User: How can a minibinder grip a site made largely of loop, where backbone groups need hydrogen-bond partners and nonpolar side chains need cover? The target is the bacterial bifunctional protein PyrR.

Target: MKQTKQNSSTAVPIMDAEAIRRALQRIAHEIIERNPQLEKVVLAGIPTRGVEIARRIAGFIHQIEKIDLDTGVIDVAMHRDDVGTRRELPVVRASKLPVPLEGRTVIIVDDVLYTGRTVRAAMDAVNSFGRPARIQFATLIDRGHRELPIRADYVGKNLPTSMNEKVQVHIGGAGQRDSVGLIKPKTSE

Starting binder: HSSEEDEDEEEERLLRLAAEYMAKILALNQEYQARLQQIRERFEREGEEMSEEERKRREEAAKEALAKEFQAKKDALWEEYERAR

Backbone model:
Amino acid sequence: MKQTKQNSSTAVPIMDAEAIRRALQRIAHEIIERNPQLEKVVLAGIPTRGVEIARRIAGFIHQIEKIDLDTGVIDVAMHRDDVGTRRELPVVRASKLPVPLEGRTVIIVDDVLYTGRTVRAAMDAVNSFGRPARIQFATLIDRGHRELPIRADYVGKNLPTSMNEKVQVHIGGAGQRDSVGLIKPKTSE
Amino acid sequence: HSSEEDEDEEEERLLRLAAEYMAKILALNQEYQARLQQIRERFEREGEEMSEEERKRREEAAKEALAKEFQAKKDALWEEYERAR
């Protein structure tokens, strides 16, 4: 009944595998409820963890409704310019979406919502593939600190953080345990 | 230092490859939209020469064939990008 570990680089547990499963299953039900023409939905994951999350949500929707959703990948990365200590800027990389997008709802899927800048870039990338009727956003974690007027339509867990904390998400892979943890900065003075 | 310059040059190369791929995707989508409109206009013009049921059936078949063609071309662009990366 003694604590066995503390104050290391080990993440503070926030969600275990079962909590993640329940959250994604709930998100699947919410997507079904809010999208009566479910066959028009495309789940577009942001690599790497958003792609796996999208795949799992599609699997739950298949179990519930027996519909196989189209999926895609929107590859957005934060690019850093070392000159003059520039801030990170989102860069859209090679992305893949099914066509045509007209009349469809594209749901962008990511693991963590932070500033909103990655999602904004992902929305721009969708335009290269067509003009969907609407774009929605699903995230496992909303950690706060939005810098844009962007909210997720589907949220697994609201996890308010300080700016110096890191959210650690482990999703996917055989033999790898799913988890969400919070890495706090060292309190050295 | 040349090691850092090589990494920067490789990153820039990968970004250029991705941008070229995405530009090709955009151009392909624009071509698809134009050809889709041509299909609509063709079958609207030809609608007086066949029953409405036959026209809709042929138009839907043409649209489906076009969508499959463009999906295949999109997949080929992805494979080309993957090989160059």
């Amino acid at each position: 009944m003694k604590q066995t570990k503390q104050n290391s680089s080990t993440a503070v547990p926030i969600m275990d595998a079962e909590a993640i499963r329940r959250a994604l299953q709930r998100i699947a039900h919410e997507i079904i409820e809010r999208n009566p023409q479910l066959e028009k939905v495309v789940l577009a994951g942001i690599p790497t963890r958003g792609v796996e999350i999208a795949r799992r949500i599609a699997g739950f929707i298949h179990q519930i409704e027996k519909i196989d959703l189209d999926t895609g990948v929107i590859d957005v990365a934060m690019h850093r310019d070392d000159v003059g200590t520039r801030r990170e800027l989102p860069v859209v990389r090679a992305s893949k979406l099914p066509v045509p997008l007209e009349g469809r709802t594209v749901i962008i899927v990511d693991d963590v919502l932070y500033t909103g800048r990655t999602v904004r870039a992902a929305m721009d990338a969708v335009n290269s593939f067509g003009r969907p009727a609407r774009i929605q956003f699903a995230t496992l974690i909303d950690r706060g600190h939005r810098e844009l007027p962007i909210r997720a339509d589907y949220v697994g867990k609201n996890l308010p953080t300080s700016m110096n904390e890191k959210v650690q998400v482990h999703i996917g892979g055989a033999g790898q345990r799913d988890s969400v943890g919070l890495i706090k900065p060292k309190t050295s003075e | 230092h040349s090691s850092e310059e090589d990494e920067d040059e490789e990153e820039e190369r990968l970004l250029r490859l991705a941008a070229e791929y995405m530009a090709k995707i955009l151009a392909l989508n624009q071509e698809y939209q134009a050809r889709l409109q041509q299909i609509r206009e063709r079958f609207e013009r030809e609608g007086e020469e066949m029953s409405e049921e036959e026209r809709k059936r042929r138009e839907e078949a043409a649209k489906e064939a076009l969508a499959k063609e463009f999906q295949a071309k999109k997949d080929a662009l992805w494979e080309e990008y993957e090989r160059a990366r």

Expert: The design lays two helices against the target's R93–E102 loop and nearby helical residues S128 and F129. Nothing here is measured: all structures and binding effects are model predictions. Each trial makes swaps in the baseline, the best binder so far.

User: Is the variant with A18→E, M22→L, L26→N and D75→Q predicted to improve on the start?

Expert: No, it is a large step backward. In the binder's first helix, A18 originally rests against target R93 and A94, M22 against A94, S95 and F129, and L26 against S128. Binder D75, in the second helix, grazes target K96. The variant cannot be placed reliably, so disrupted packing is only a possible cause.

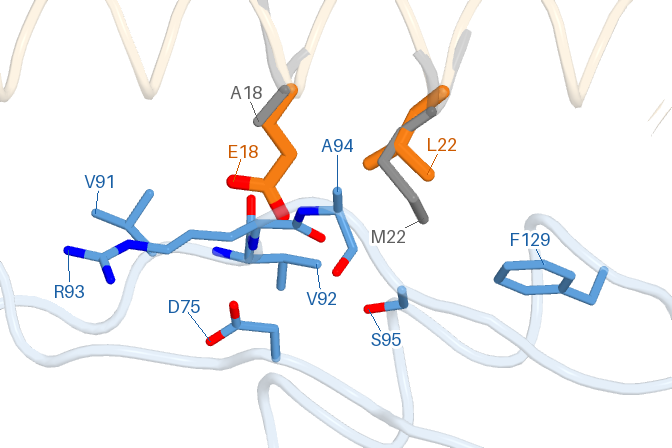
M22→L and A18→E overlaid on the earlier pose, with old side chains gray, new ones orange, and target D75, V91–S95 and F129 blue. Only one of the repeated predictions is pictured each time, with dashes for its possible hydrogen bonds; only those that persist from model to model count as bonds in the text.

User: Do Y21→F and K74→R make it a weaker binder?

Expert: Yes, predicted binding is weaker. Binder Y21 and K74 hydrogen-bond to the target backbone at S95 and L97, respectively. Phenylalanine lacks the hydroxyl and arginine has a bulkier tip, so either bond might suffer, though the new pose is uncertain.

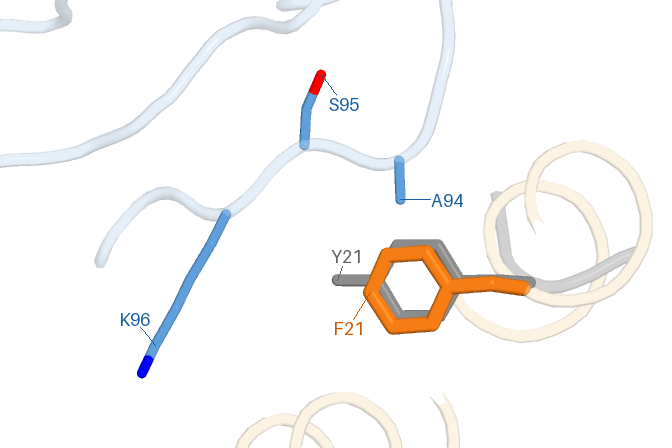
Y21→F beside target A94, S95 and K96.

User: Characterise the effect of D6→S and K74→Q.

Expert: Strongly favourable: predicted binding improves greatly, and this becomes the baseline. Binder position 6 has no lasting contact either way. Q74 keeps the bond to target L97 and packing against F129, while giving up P98 and V99. Binder Y32 gains target V99, and L26 loosens from target S128. A neutral amide may be cheaper to bury than lysine's charge, although neither swap is tested alone.

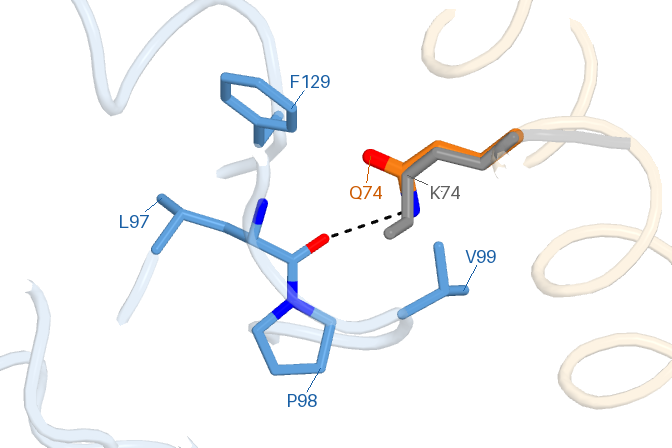
K74→Q among target L97, P98, V99 and F129.

User: Is Q71→K with Y81→F expected to be an improvement?

Expert: No, a step backward. In the second helix, Q71 hydrogen-bonds to the backbone of target V99, which lysine only brushes. Either ring at binder position 81 meets target A94. The lost bond is the likelier cost, despite a new salt bridge from binder D75 to target K96.

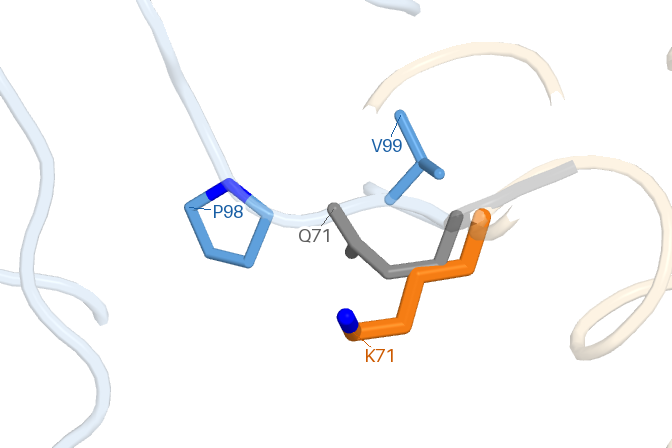
Q71→K beside target P98 and V99.

User: Do S2→D, L15→F, I25→K and F70→R weaken binding?

Expert: Yes, greatly, in the prediction, and no dependable pose emerges. In the baseline, S2 has no stable contact, L15 skims target H79, V91 and R93, I25 lies against target F129, and F70 grazes target V99. Placing charges beside those last two nonpolar residues could be costly, but the swaps cannot be separated.

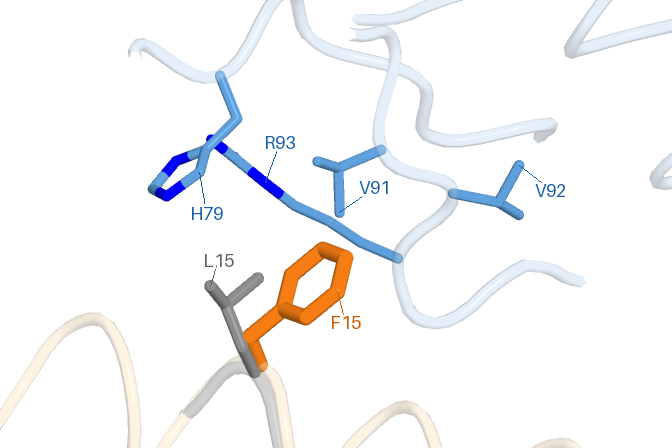
L15→F overlaid on the earlier pose, near target H79 and V91–R93.

User: What effect do I25→V and R40→T have?

Expert: An unfavourable one: predicted binding suffers. Both sit in the first helix. Valine still reaches target F129 and adds S128, while threonine loses R40's salt bridge to target E102. Either the missing charge pair or valine's smaller nonpolar bulk could be responsible.

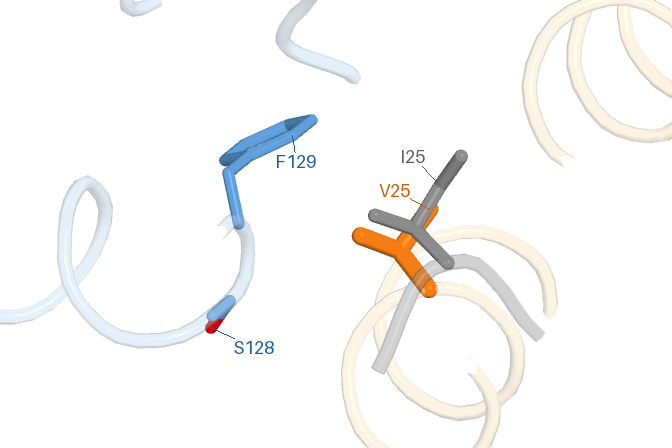
I25→V beside target S128 and F129.

User: Are E11→Y and W78→F predicted to improve on the baseline?

Expert: No, they set it back. Binder position 11 leaves target H79 for L89 and P90, while F78 retains tryptophan's contacts with target A94 and K96. The pose shifts, taking binder A18 off target R93 and A94, and binder M22 off A94. The new contacts may come at the expense of this central packing.

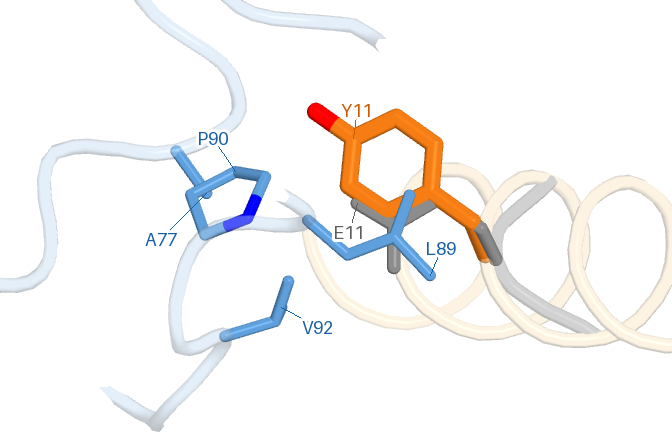
E11→Y near target A77, L89, P90 and V92, with the old binder overlaid on the new pose.

User: Is the binder weaker with R40→E, E64→K, Q74→R and W78→F?

Expert: Yes, it is predicted to be much weaker. Binder position 40 now carries the same charge as its former partner, target E102. Arginine replaces the amide bonded to target L97, and a smaller ring replaces the one against target A94 and K96. Binder E64 has no regular partner to lose. Repulsion and poor fit are plausible, but there is no trustworthy pose to check.

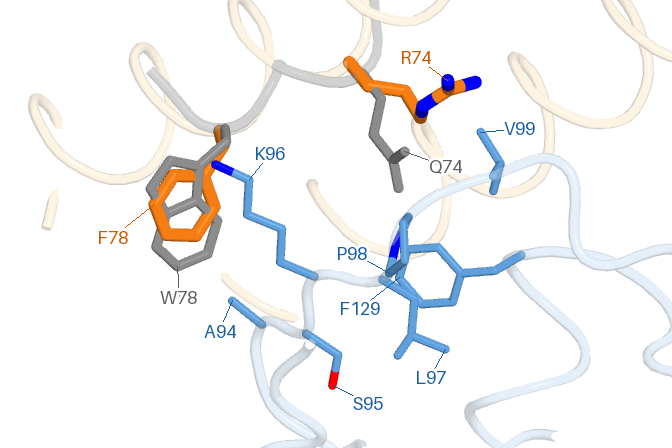
Q74→R and W78→F with target A94–V99 and F129.

User: Characterise the trial with E11→W and L15→I.

Expert: Unfavourable: modelled binding declines. Binder W11 trades target H79 for P90 and V92, and I15 only grazes V92. Despite gains elsewhere, binder A18 loses target R93 and M22 loses target A94. Again, a large ring at position 11 may draw the first helix out of place.

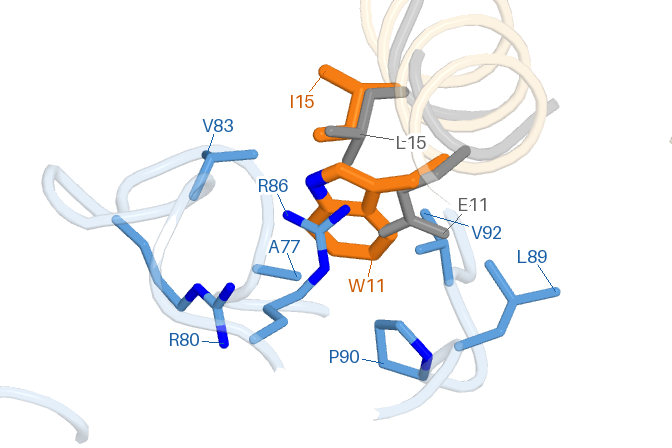
E11→W and L15→I near target L89, P90 and V92, with the old binder overlaid on the new pose.

User: Are L26→K, E46→L, G47→A and F70→Y a predicted improvement?

Expert: Yes, and all four enter the baseline. Where F70 merely brushes target V99, Y70 settles against V99 and P100 and hydrogen-bonds to the backbone of F129. Binder K26 skims target S128, and positions 46 and 47 make no persistent contact. Binder D75 also gains a salt bridge to target K96. Tyrosine offers the most visible explanation, though replacing glycine with alanine could also steady the helix.

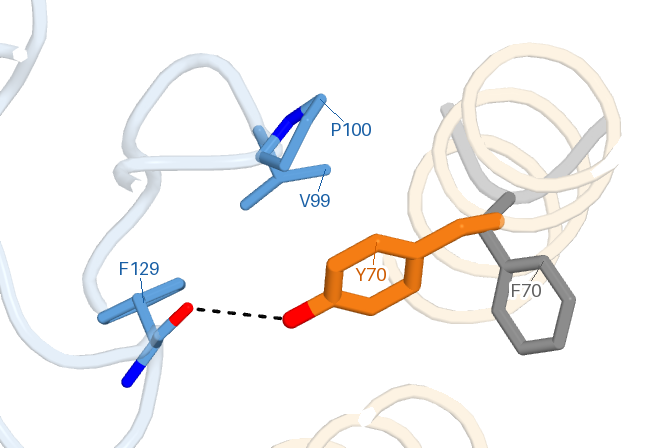
F70→Y with target V99, P100 and F129.

User: Do L15→D and Q71→M weaken the binder?

Expert: Yes, predicted binding falls sharply. Binder position 15 exchanges packing against target H79 for a salt bridge with R93. M71 touches target P98 but cannot reproduce glutamine's bond to V99, and binder Y70 loses target P100 and its bond to F129. The new charge pair apparently cannot repay these losses.

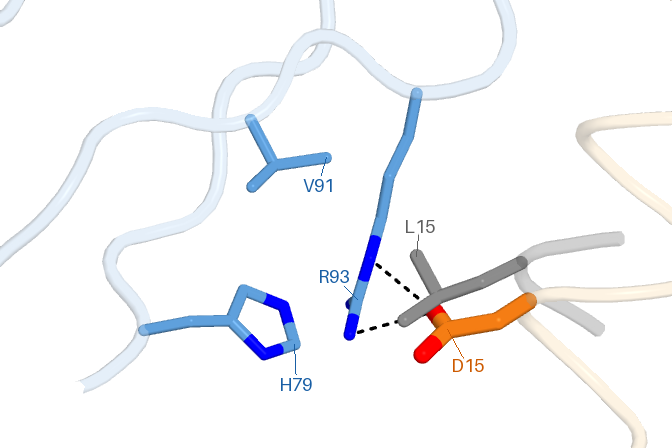
L15→D near target H79, V91 and R93.

User: How do A19→E and N29→A affect binding?

Expert: They are neutral: predicted binding is about the same, so the baseline stays. Binder position 19 has no steady partner, and A29 meets target F129 as asparagine does, suggesting that this contact needs no amide.

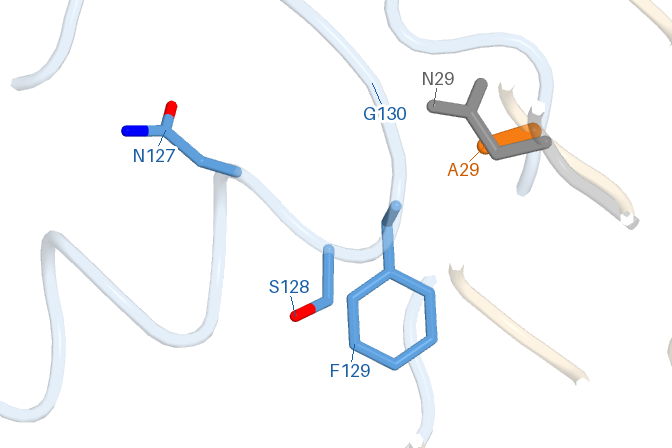
N29→A beside target N127, S128, F129 and G130.

User: Is N29→A with Q38→A expected to beat the baseline?

Expert: No, it is roughly equal and is not kept. Binder position 38 stays out of the interface, and A29 again touches target F129. As in the previous trial, binder I25 loses target S128 at little apparent cost.

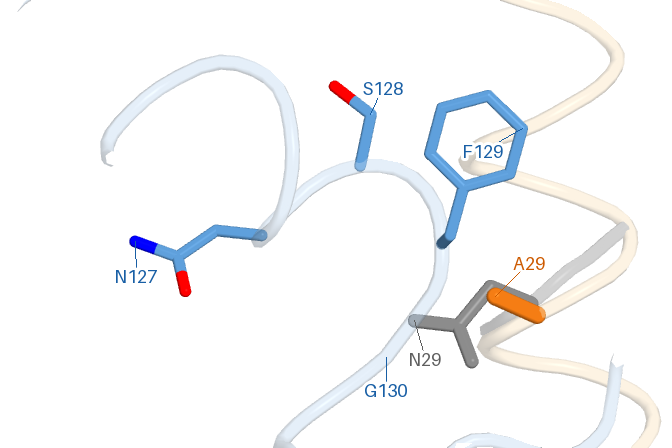
N29→A with target N127–G130.

User: Do L36→H and Q74→W give a weaker binder?

Expert: Yes, a far weaker one in the model. Binder position 36 has no settled contact before or after. W74 lies against target V99 and P100 but loses the bond to L97, while binder Y70 loses its hold on V99, P100 and F129. The bulky indole probably crowds out its neighbour.

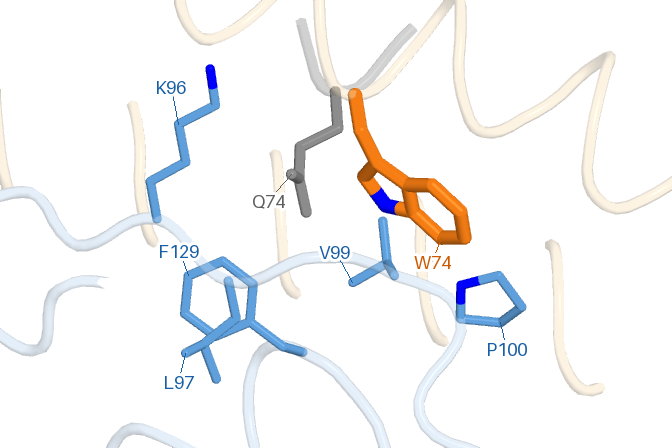
Q74→W among target K96, L97, V99, P100 and F129.

User: Characterise the effect of Q71→M and D75→L.

Expert: Unfavourable: computed binding suffers. M71 touches target P100 instead of bonding to V99, and L75 cannot form a salt bridge with target K96. Every replacement of binder Q71 loses that backbone bond and accompanies a decline, which suggests the bond matters.

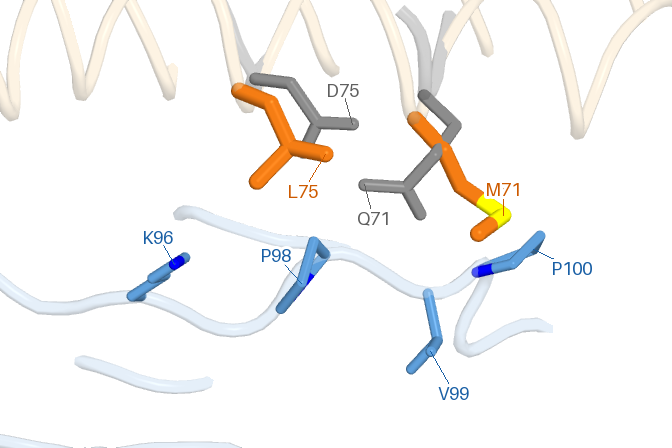
Q71→M and D75→L beside target K96 and P98–P100.

User: Is R40→K with Y81→F predicted to be better?

Expert: No, about equal, and the baseline stands. Binder R40 has no steady contact in this baseline, nor does lysine. F81 preserves the packing against target A94, so the hydroxyl looks dispensable. That also points to Q71→K as the earlier liability.

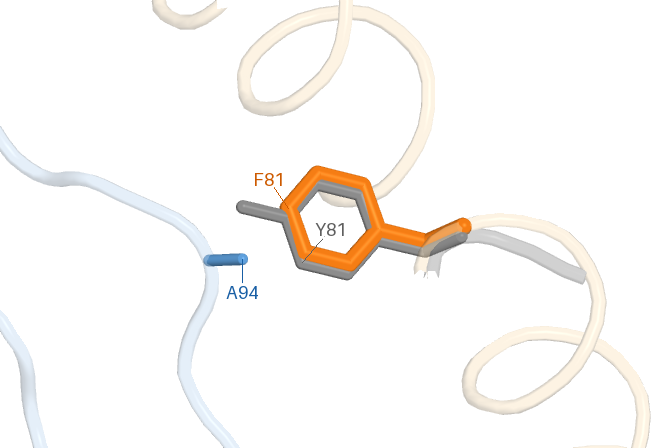
Y81→F beside target A94.

User: Do Y70→H and D75→H weaken binding?

Expert: No, predicted binding is roughly equivalent, and the baseline is unchanged. H70 keeps target V99 but loses P100 and the bond to F129, while H75 only grazes target K96. The contacts do not explain why these losses are tolerated.

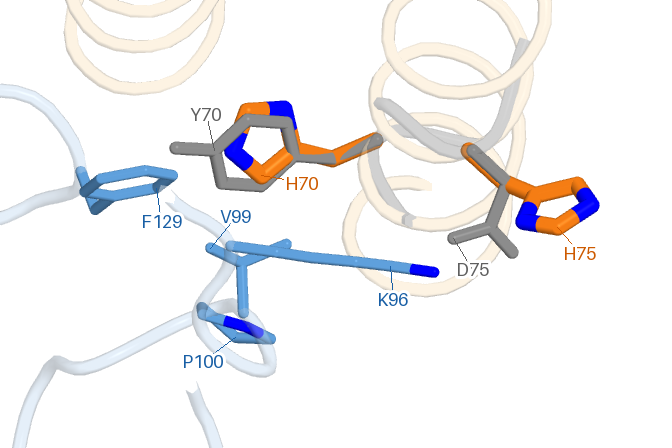
Y70→H and D75→H with target K96, V99, P100 and F129.

User: Which design is best overall?

Expert: The one carrying D6→S, L26→K, E46→L, G47→A, F70→Y and K74→Q. It is predicted to bind far better than the start, with a confidently modelled interface.

Final binder: HSSEESEDEEEERLLRLAAEYMAKIKALNQEYQARLQQIRERFERLAEEMSEEERKRREEAAKEALAKEYQAKQDALWEEYERAR

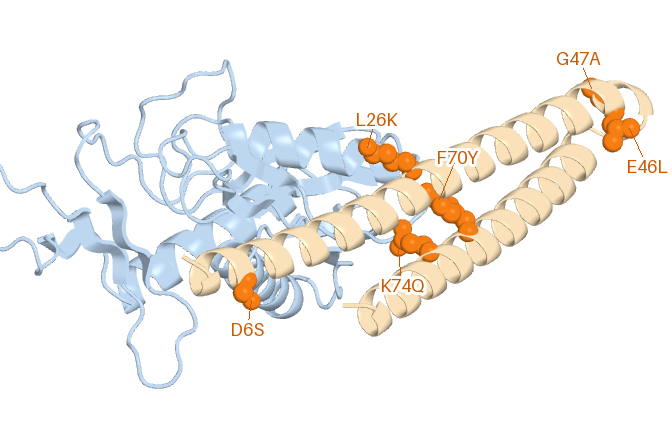
The final complex, with the target pale blue, the binder pale orange and side chains changed from the start as orange spheres.

User: What does this target want from a binder?

Expert: The predictions favour neutral hydrogen-bonding side chains facing the loop's backbone: binder Y21 to target S95, Q71 to V99 and Q74 to L97. Around these they favour close packing, with binder A18, M22, W78 and an aromatic at 81 against target A94, and binder M22 and I25 against target F129. A polar aromatic at binder position 70 suits target V99, although tyrosine's hydrogen bond and the salt bridge from binder D75 appear optional. Position 29 tolerates alanine.

Because the swaps come in groups, individual preferences remain inferences. The predictions argue against large rings at binder position 11, charges at 18 or 25, arginine at 70, lysine or methionine at 71, and positive or bulky side chains at 74.